Designing a nanobody against a DsrE/DsrF family protein

A surface rich in charged and polar side chains is already well served by water, so a binder must replace the hydrogen bonds it displaces while finding what nonpolar contact it can. This is the problem posed by a patch of helices, strands and loops on the target, an intracellular sulfur oxidation DsrE/DsrF family protein from Gammaproteobacteria.

Target sequence: MAITQLLIHAPTVDALKRAQNNARNLLKLEPDAQIEIVINGPATALAVTLSDEDILSRLVICRNSLQAQTLSAQDQVKQVDAAVQYLAHQQAKGWSYIRA

Starting nanobody (VHH): QVQLVETGGGLVQPGGSLRLSCTASGFTFKKSWMYWVRQAPGKGLEWLSEINFLGNRKSYADSVKGRFTISRDNAKNTLYLQMNSLQPDDTAVYFCAKPENNSYAYLEELAYWGQGTQVTVSS

Predicted structure:
Amino acid sequence: MAITQLLIHAPTVDALKRAQNNARNLLKLEPDAQIEIVINGPATALAVTLSDEDILSRLVICRNSLQAQTLSAQDQVKQVDAAVQYLAHQQAKGWSYIRA
Amino acid sequence: QVQLVETGGGLVQPGGSLRLSCTASGFTFKKSWMYWVRQAPGKGLEWLSEINFLGNRKSYADSVKGRFTISRDNAKNTLYLQMNSLQPDDTAVYFCAKPENNSYAYLEELAYWGQGTQVTVSS
Repeated sequence: MAITQLLIHAPTVDALKRAQNNARNLLKLEPDAQIEIVINGPATALAVTLSDEDILSRLVICRNSLQAQTLSAQDQVKQVDAAVQYLAHQQAKGWSYIRA
Repeated sequence: QVQLVETGGGLVQPGGSLRLSCTASGFTFKKSWMYWVRQAPGKGLEWLSEINFLGNRKSYADSVKGRFTISRDNAKNTLYLQMNSLQPDDTAVYFCAKPENNSYAYLEELAYWGQGTQVTVSS
């Protein structure tokens, strides 16, 4: 069976809280799953405060959202120019998508 | 002082395999995103692959996906690129690279580069 590749889209603060639990629950069942938590909109303000290293390793934060809200992401966190472009490109490569 | 040293290049026949290594020093390797990039003769730089600080997130250029595998050993401060099914078009100088700090980076933001290792795929 192929390894799960999942995009968990977190556009709101509540979605980001759920996305973290969704990721942890899936990894408990499928330790090799490839999971990205893609953040834009209001969720960005919560995302920049997170400190759990495993969660940080899975974040993808929209640069447009950071700039619009005058926020800076943690040093190691992946940033992309636009979340919408990234989500579209990853799904074209066969990644599954959920909105948390 | 940041230092990146690539090894493992050489001459190989089409269909062959090589494993490149990049030994890192002068920074906290286990906290940094790391990258492989190549430059074919007379061409520009081509981003190939990236790997995050934990090694649990990896990405590849379409031109090498399925054939190349990036990995890292944080205990040995070493980055790897396993290259399988090599073709003449893979002939290039291969570099490991990193951004200024621990930051995720696009190709044009990479700050520190090794000297490169030559890979030649020819009959």

Structures and outcomes alike are computed rather than measured, with the effect of each swap inferred from a predicted interface. Residues are numbered sequentially along each chain, not by an antibody scheme. Each mutant is built on and compared with the baseline, the best design so far.

1. T28D adds a negative charge in CDR1, where the binder's Thr28 has no lasting contact with the target. Given this swap, the binder is expected to bind about as well as before. Asp28 finds no partner either, which probably explains the indifference.

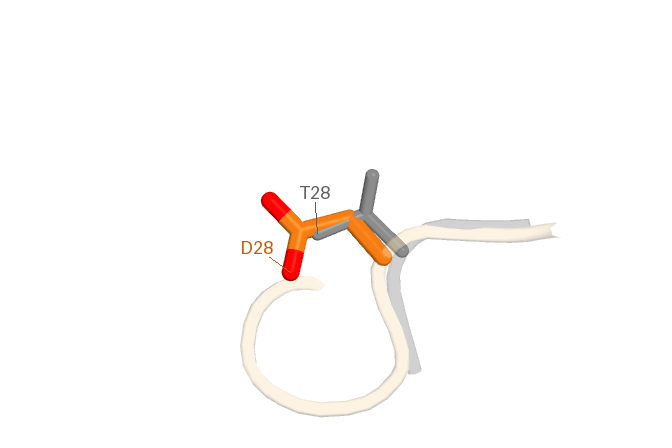
T28D, with no target residue near enough to draw; close-ups show the old side chain gray, the new one orange and target residues blue. These views use one predicted model apiece and draw its polar contacts as dashes; the description keeps to bonds found in a majority of the models.

2. L54H and N56S alter CDR2, where Leu54 rests against the target's Ser57 and Asn56 hydrogen-bonds to it. Predicted binding is far worse than the baseline's. The mutant cannot be placed reliably on the target, so its contacts offer no explanation.

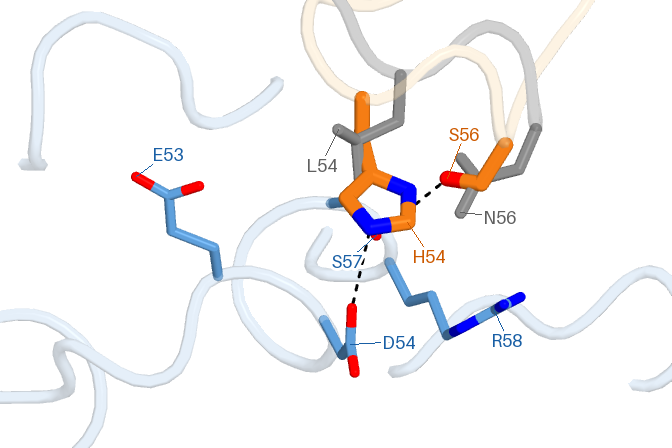
L54H and N56S, with target Glu53, Asp54, Ser57 and Arg58.

3. N52Q and F53D replace the binder's Asn52, which hydrogen-bonds to the backbone of target Ser57, and Phe53, which lies against target Leu56, Ser57 and Gln76. This mutant is expected to engage far less tightly than the baseline. No dependable pose emerges, though a longer amide could misplace the hydrogen bond, and a carboxylate is a poor substitute for a nonpolar ring.

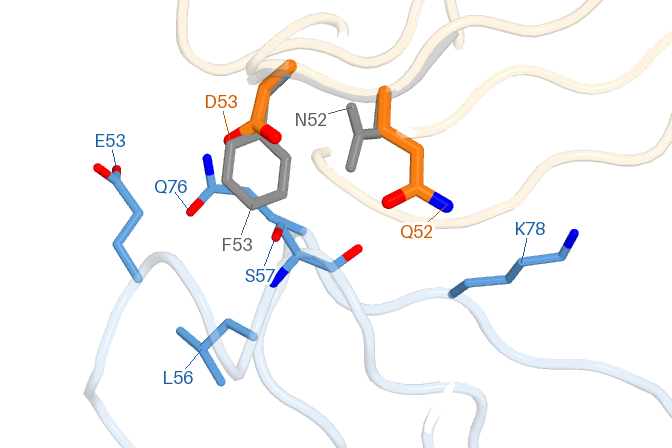
N52Q and F53D laid onto the baseline's pose, with target Leu56, Ser57 and Gln76.

4. K31Y is paired with N52Q. The backbone of binder Lys31 hydrogen-bonds to target Gln76, while binder Asn52 holds target Ser57. The pair is predicted to reduce affinity sharply. Again the pose is uncertain. Suspicion falls on the recurring N52Q, but neither mutant isolates it.

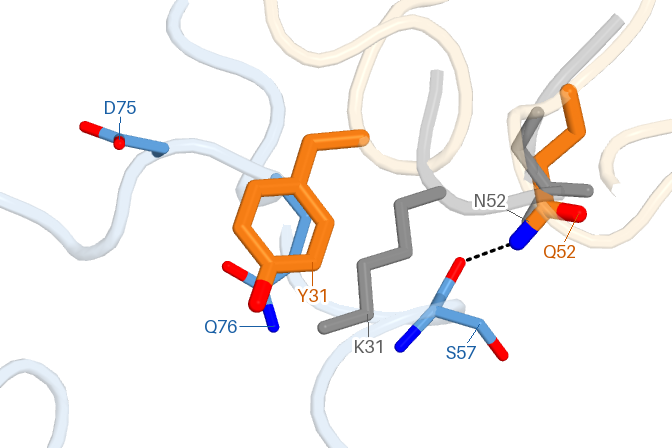
K31Y and N52Q, with target Ser57, Asp75 and Gln76.

5. S103R and Y104G alter CDR3, where Ser103 grazes target Asp75 and Tyr104 leans on target Lys78. Given these swaps, the binder is predicted to bind far better, and this mutant becomes the baseline. The pose shifts, and binder Gly104 forms a backbone-to-backbone hydrogen bond with target Gln79. Binder Arg103 lies against target Arg63 despite their like charges. Removing the ring may let the main chains meet, although the credit cannot be divided between the swaps.

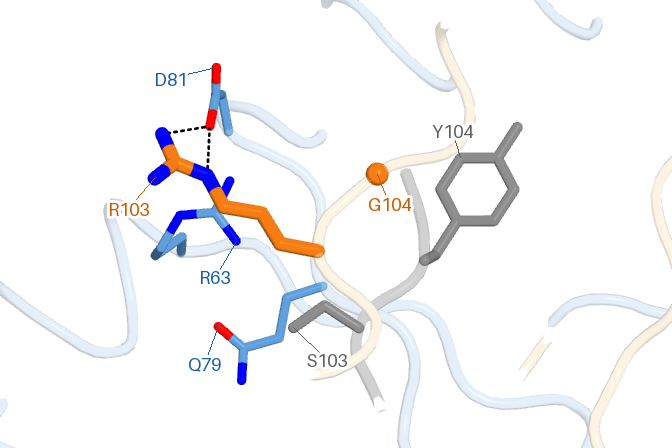
S103R and Y104G, with the old binder laid onto the new pose beside target Arg63, Gln79 and Asp81.

6. L54Q and N102K replace binder Leu54, now touching target Glu53 and Ser57, and binder Asn102, which hydrogen-bonds to the target backbone at Asp75 and Gln79. Modelled binding is far worse than the baseline's. In a shifted pose, Gln54 bonds to target Asp54 and Ser57, but Lys102 merely rests on Asp75. The bonds lost from CDR3 may outweigh those gained.

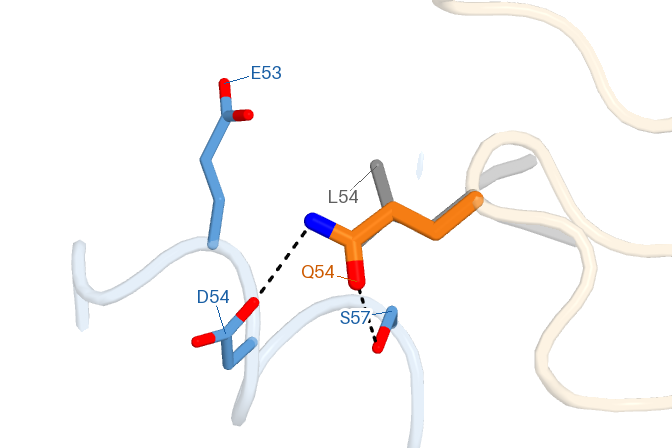
L54Q, with target Glu53, Asp54 and Ser57.

7. L54Y and N102P replace the same packing leucine and hydrogen-bonding asparagine. The mutant is predicted to engage less tightly than the baseline. Tyr54 spreads over target Glu53, Asp54 and Ser57, while Pro102 touches target Asp75 without either of the asparagine's bonds. Proline has no hydrogen-bond donor, which plausibly contributes.

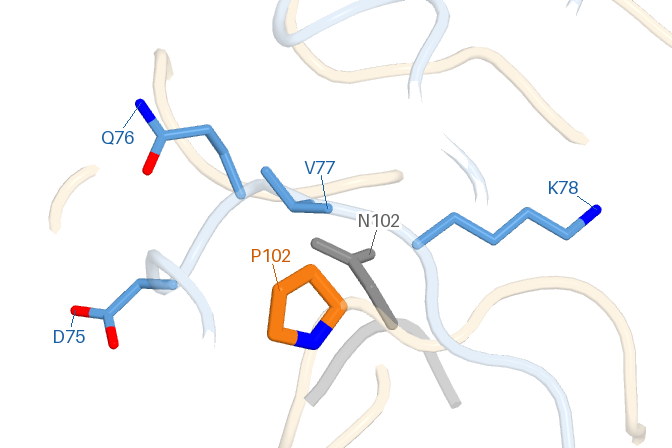
N102P, with target Asp75, Gln76, Val77 and Lys78.

8. L54I reshapes the leucine beside target Glu53 and Ser57, and R57Y replaces binder Arg57, which makes a salt bridge with target Glu36, a hydrogen bond with Tyr86 and a contact with Trp95. Together they are predicted to reduce affinity. Tyr57 still reaches Glu36 and Trp95 but is uncharged, and Ile54 keeps only Ser57. Binder Gly104 also loses its bond to target Gln79, so part of the cost may lie in CDR3.

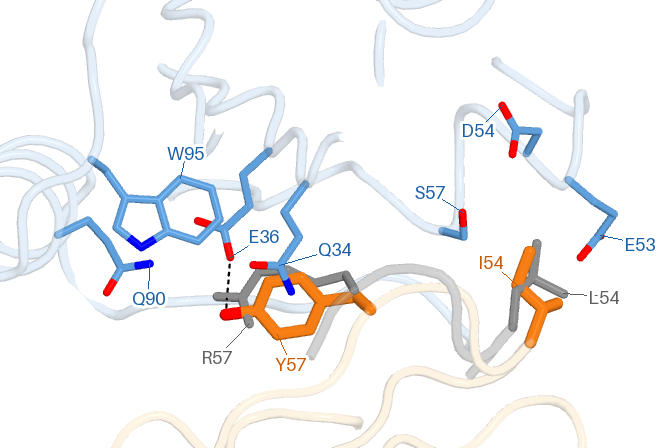
L54I and R57Y, with target Glu36, Glu53, Ser57 and Trp95.

9. N56E replaces a binder amide that hydrogen-bonds to target Asp54 and Ser57. With this swap the binder is predicted to bind worse. Glu56 keeps the Ser57 bond and gains a salt bridge with target Arg58, but loses Asp54. An amide can donate a hydrogen bond to that acid and a carboxylate cannot, which probably matters more than the new ion pair.

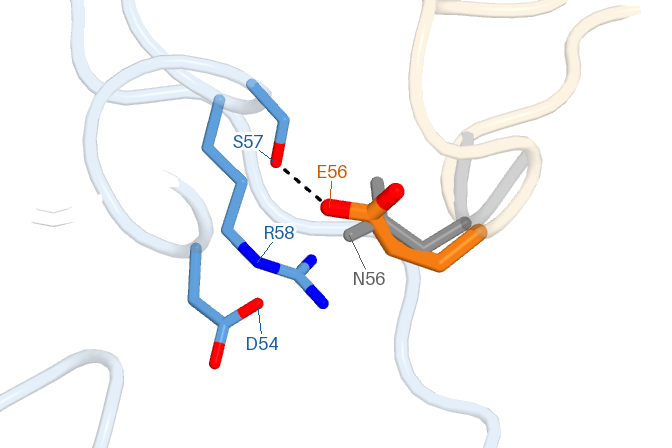
N56E, with target Asp54, Ser57 and Arg58.

10. S59M and E109D replace binder Ser59, which only brushes target Trp95, and binder Glu109, which sits near the like-charged target Asp81. Predicted binding is better than the baseline's, and both swaps are carried forward. Met59 settles against target Gln90, Lys93 and Trp95, while the shorter Asp109 makes no persistent contact. Added nonpolar packing, eased repulsion or both could account for the gain.

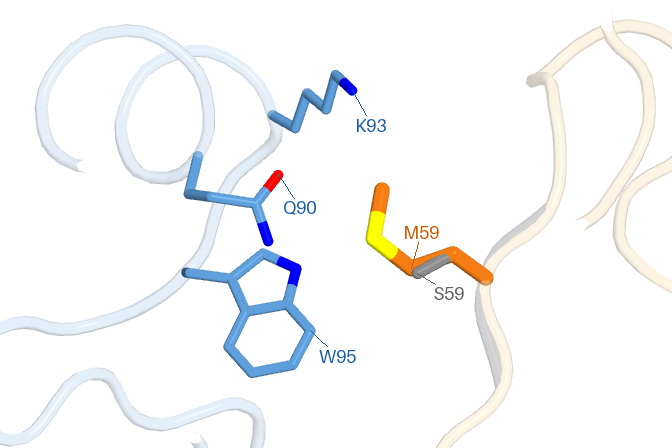
S59M, with target Gln90, Lys93 and Trp95.

11. F53T and N102Y replace the binder ring that covers target Leu56, Ser57 and Gln76 and the asparagine bonded to target Asp75 and Gln79. The mutant is expected to engage far less tightly than the baseline. Thr53 scarcely reaches the target, and Tyr102 keeps the Gln79 bond but not the one to Asp75. Binder Lys31 also loses a salt bridge with Asp75, so the damage is probably spread over several loops.

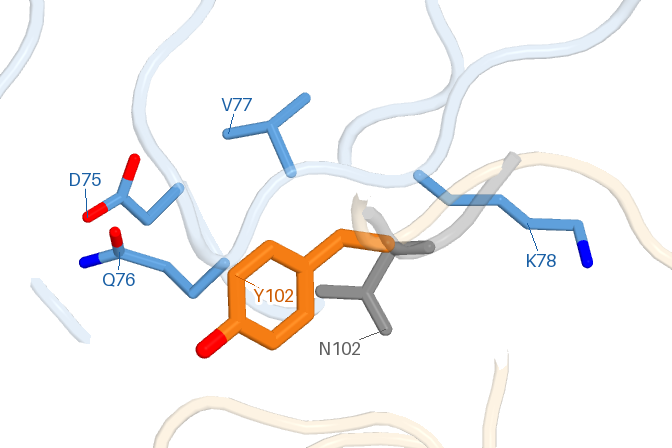
N102Y, with target Asp75, Gln76, Val77 and Lys78.

12. L54F and R57K replace the binder leucine on target Ser57 and the arginine that meets target Glu36, Tyr86 and Trp95. The pair is predicted to reduce affinity. Phe54 adds contact with target Glu53. Lys57 keeps only the Glu36 partner and lies near the positive target Lys78, while binder Met59 loses target Gln90 and Lys93. Repulsion and thinner packing may both contribute.

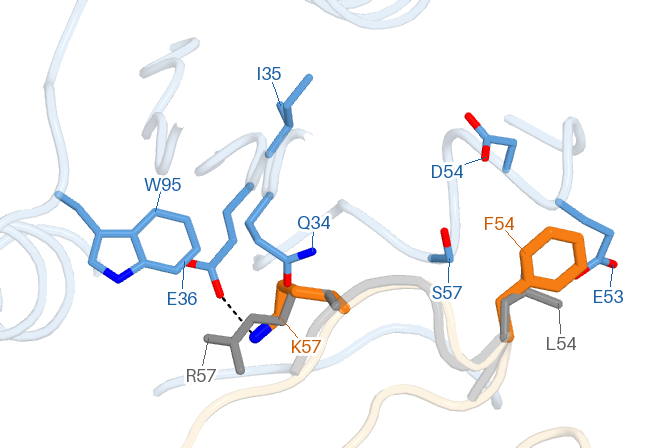
L54F and R57K, with target Glu36, Glu53, Ser57 and Trp95.

13. E50G removes the binder carboxylate that forms a salt bridge with target Lys78. Given this swap alone, the binder is expected to bind far worse. Gly50 makes no lasting contact, binder Trp33 loses its hydrogen bond to the backbone of target Gln76, and binder Met59 packs less widely. The salt bridge appears to anchor the surrounding interface.

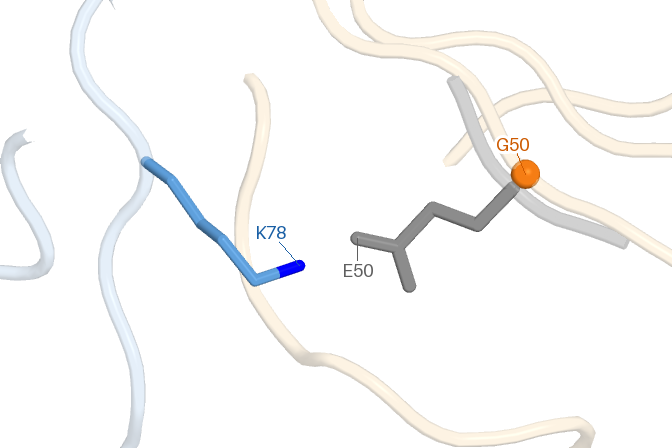
E50G, with target Lys78.

14. F53T and N102W again replace the ring on target Leu56, Ser57 and Gln76 and the asparagine at target Asp75 and Gln79. Computed binding is far worse than the baseline's. Thr53 makes only glancing contact, and Trp102 holds Gln79 but not Asp75. Binder Lys31, Trp33 and Tyr35 lose polar contacts too. Bulk at position 102 apparently cannot make up for these losses.

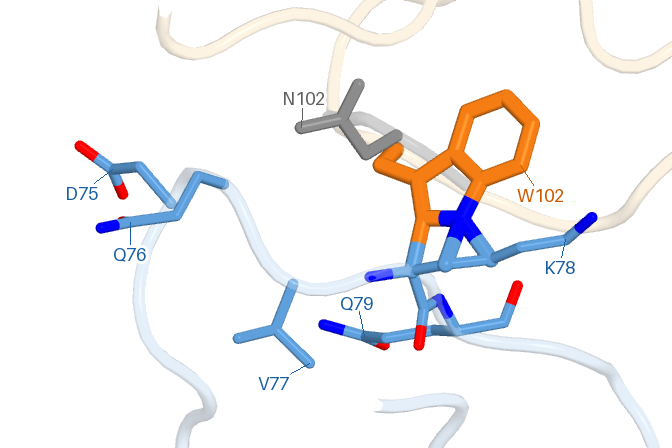
N102W, with target Asp75, Lys78 and Gln79.

15. R57G strips away the binder side chain that pairs with target Glu36, bonds to Tyr86 and lies on Trp95. The mutant is predicted to engage more tightly than the baseline, and takes its place. Gly57 just grazes target Gln34, and binder Leu54 regains target Glu53, but several other contacts vanish. The contacts do not explain the gain. Perhaps glycine relaxes the loop or removes a positive charge from the neighborhood of target Lys78.

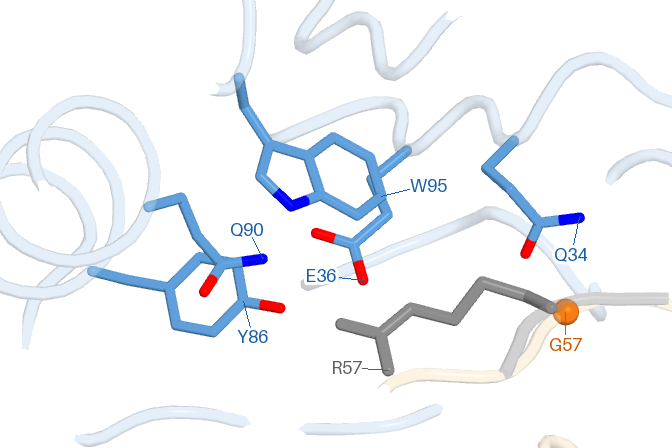
R57G, with target Gln34, Glu36, Tyr86 and Trp95.

16. L54R and G104H replace the binder leucine on target Glu53 and Ser57 and the glycine paired with the backbone of target Gln79. They are predicted to reduce affinity greatly. Yet Arg54 forms salt bridges with target Glu53 and Asp54, and His104 keeps the backbone bond while touching target Lys78 and Val80. Binder Lys31, Asn56 and Met59 each lose a contact, suggesting that the larger side chains disturb the fit elsewhere.

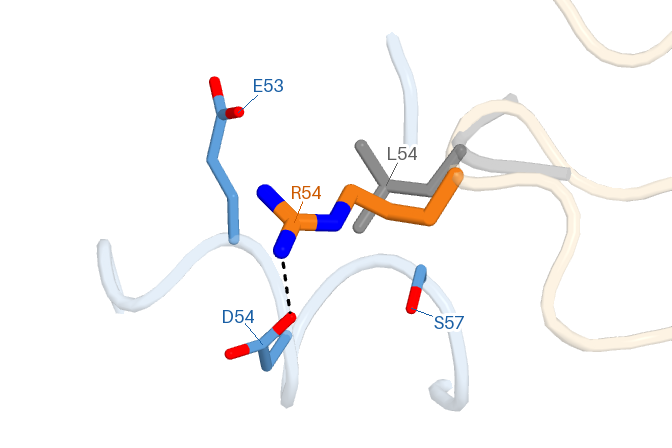
L54R, with target Glu53, Asp54 and Ser57.

17. K31W and G104T replace binder Lys31, which pairs with target Asp75 and touches Gln76, and the glycine bonded to target Gln79. With both swaps the binder is expected to bind far worse. Trp31 covers Asp75 and Gln76 without a salt bridge, and Thr104 keeps the backbone bond. The lost charge, a less flexible CDR3 or both may be responsible.

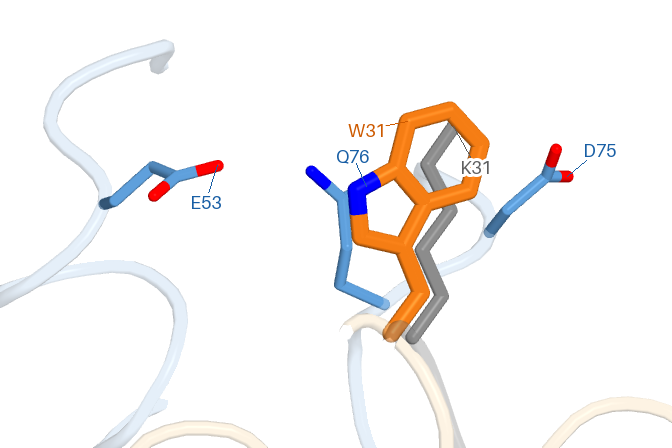
K31W, with target Glu53, Asp75 and Gln76.

18. F53W enlarges the binder ring that sits among target Glu53, Leu56, Ser57 and Gln76. Predicted binding is worse than the baseline's. Trp53 retains all these neighbors and adds a hydrogen bond to the Gln76 backbone, so the contacts leave the result unexplained. Phenylalanine may simply fit the space better.

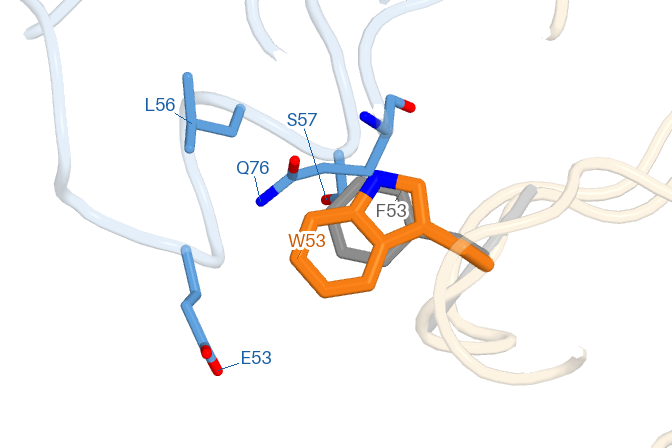
F53W, with target Glu53, Leu56, Ser57 and Gln76.

19. Y106K replaces a CDR3 tyrosine that lies against target His89 and hydrogen-bonds to it. The mutant is expected to engage about as tightly as the baseline, which stays unchanged. Lys106 only skims target Asp81 and Gln85, suggesting that the His89 contact contributes little.

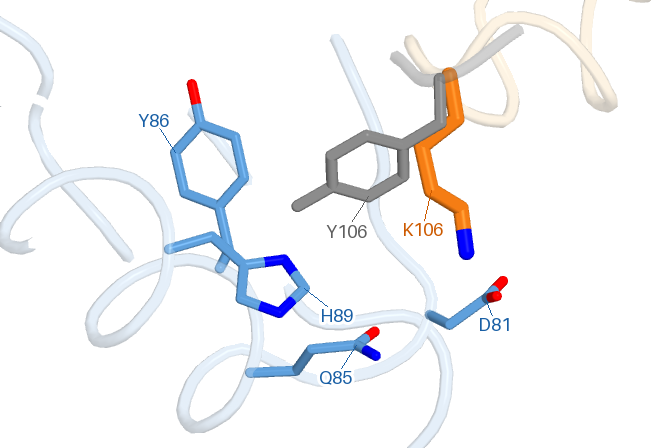
Y106K, with target Asp81, Gln85, Tyr86 and His89.

The best design overall is mutant 15, which carries R57G, S59M, S103R, Y104G and E109D and is predicted to bind far better than the starting nanobody.

Final sequence: QVQLVETGGGLVQPGGSLRLSCTASGFTFKKSWMYWVRQAPGKGLEWLSEINFLGNGKMYADSVKGRFTISRDNAKNTLYLQMNSLQPDDTAVYFCAKPENNRGAYLEDLAYWGQGTQVTVSS

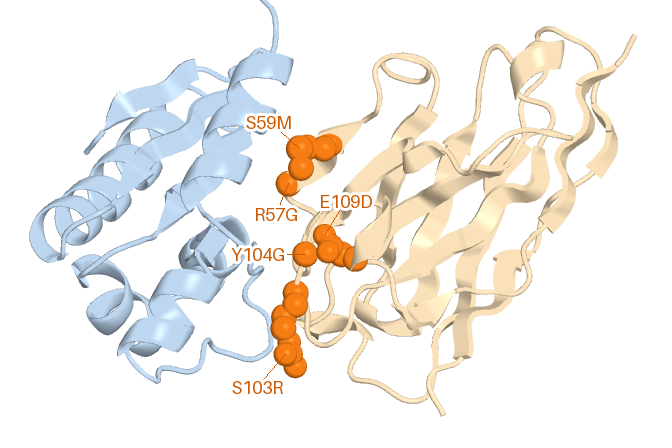
The final complex, with the target pale blue, the binder pale orange and side chains that differ from the start as orange spheres.

The predictions favor a binder with an acid at position 50 to meet target Lys78, and a phenylalanine at 53 to cover target Leu56, Ser57 and Gln76. Short amides at binder positions 52, 56 and 102 supply hydrogen bonds, supported by Lys31 opposite target Asp75 and by Leu54 on the target helix, although of these only Asn56 is tested alone. In CDR3 they favor Arg103 together with Gly104, whose backbone pairs with target Gln79. They also favor glycine at binder position 57, and Met59 against target Trp95 in combination with a short acid at binder position 109. Binder positions 28 and 106 tolerate the swaps tried.

The predictions argue against removing the binder's Glu50, resizing its ring at 53, placing an acid at 56, or giving up the hydrogen bonds of Asn102. Extra bulk at 54 and 104 also deserves caution, because on this polar surface a new salt bridge or a broader contact does not by itself bring tighter predicted binding.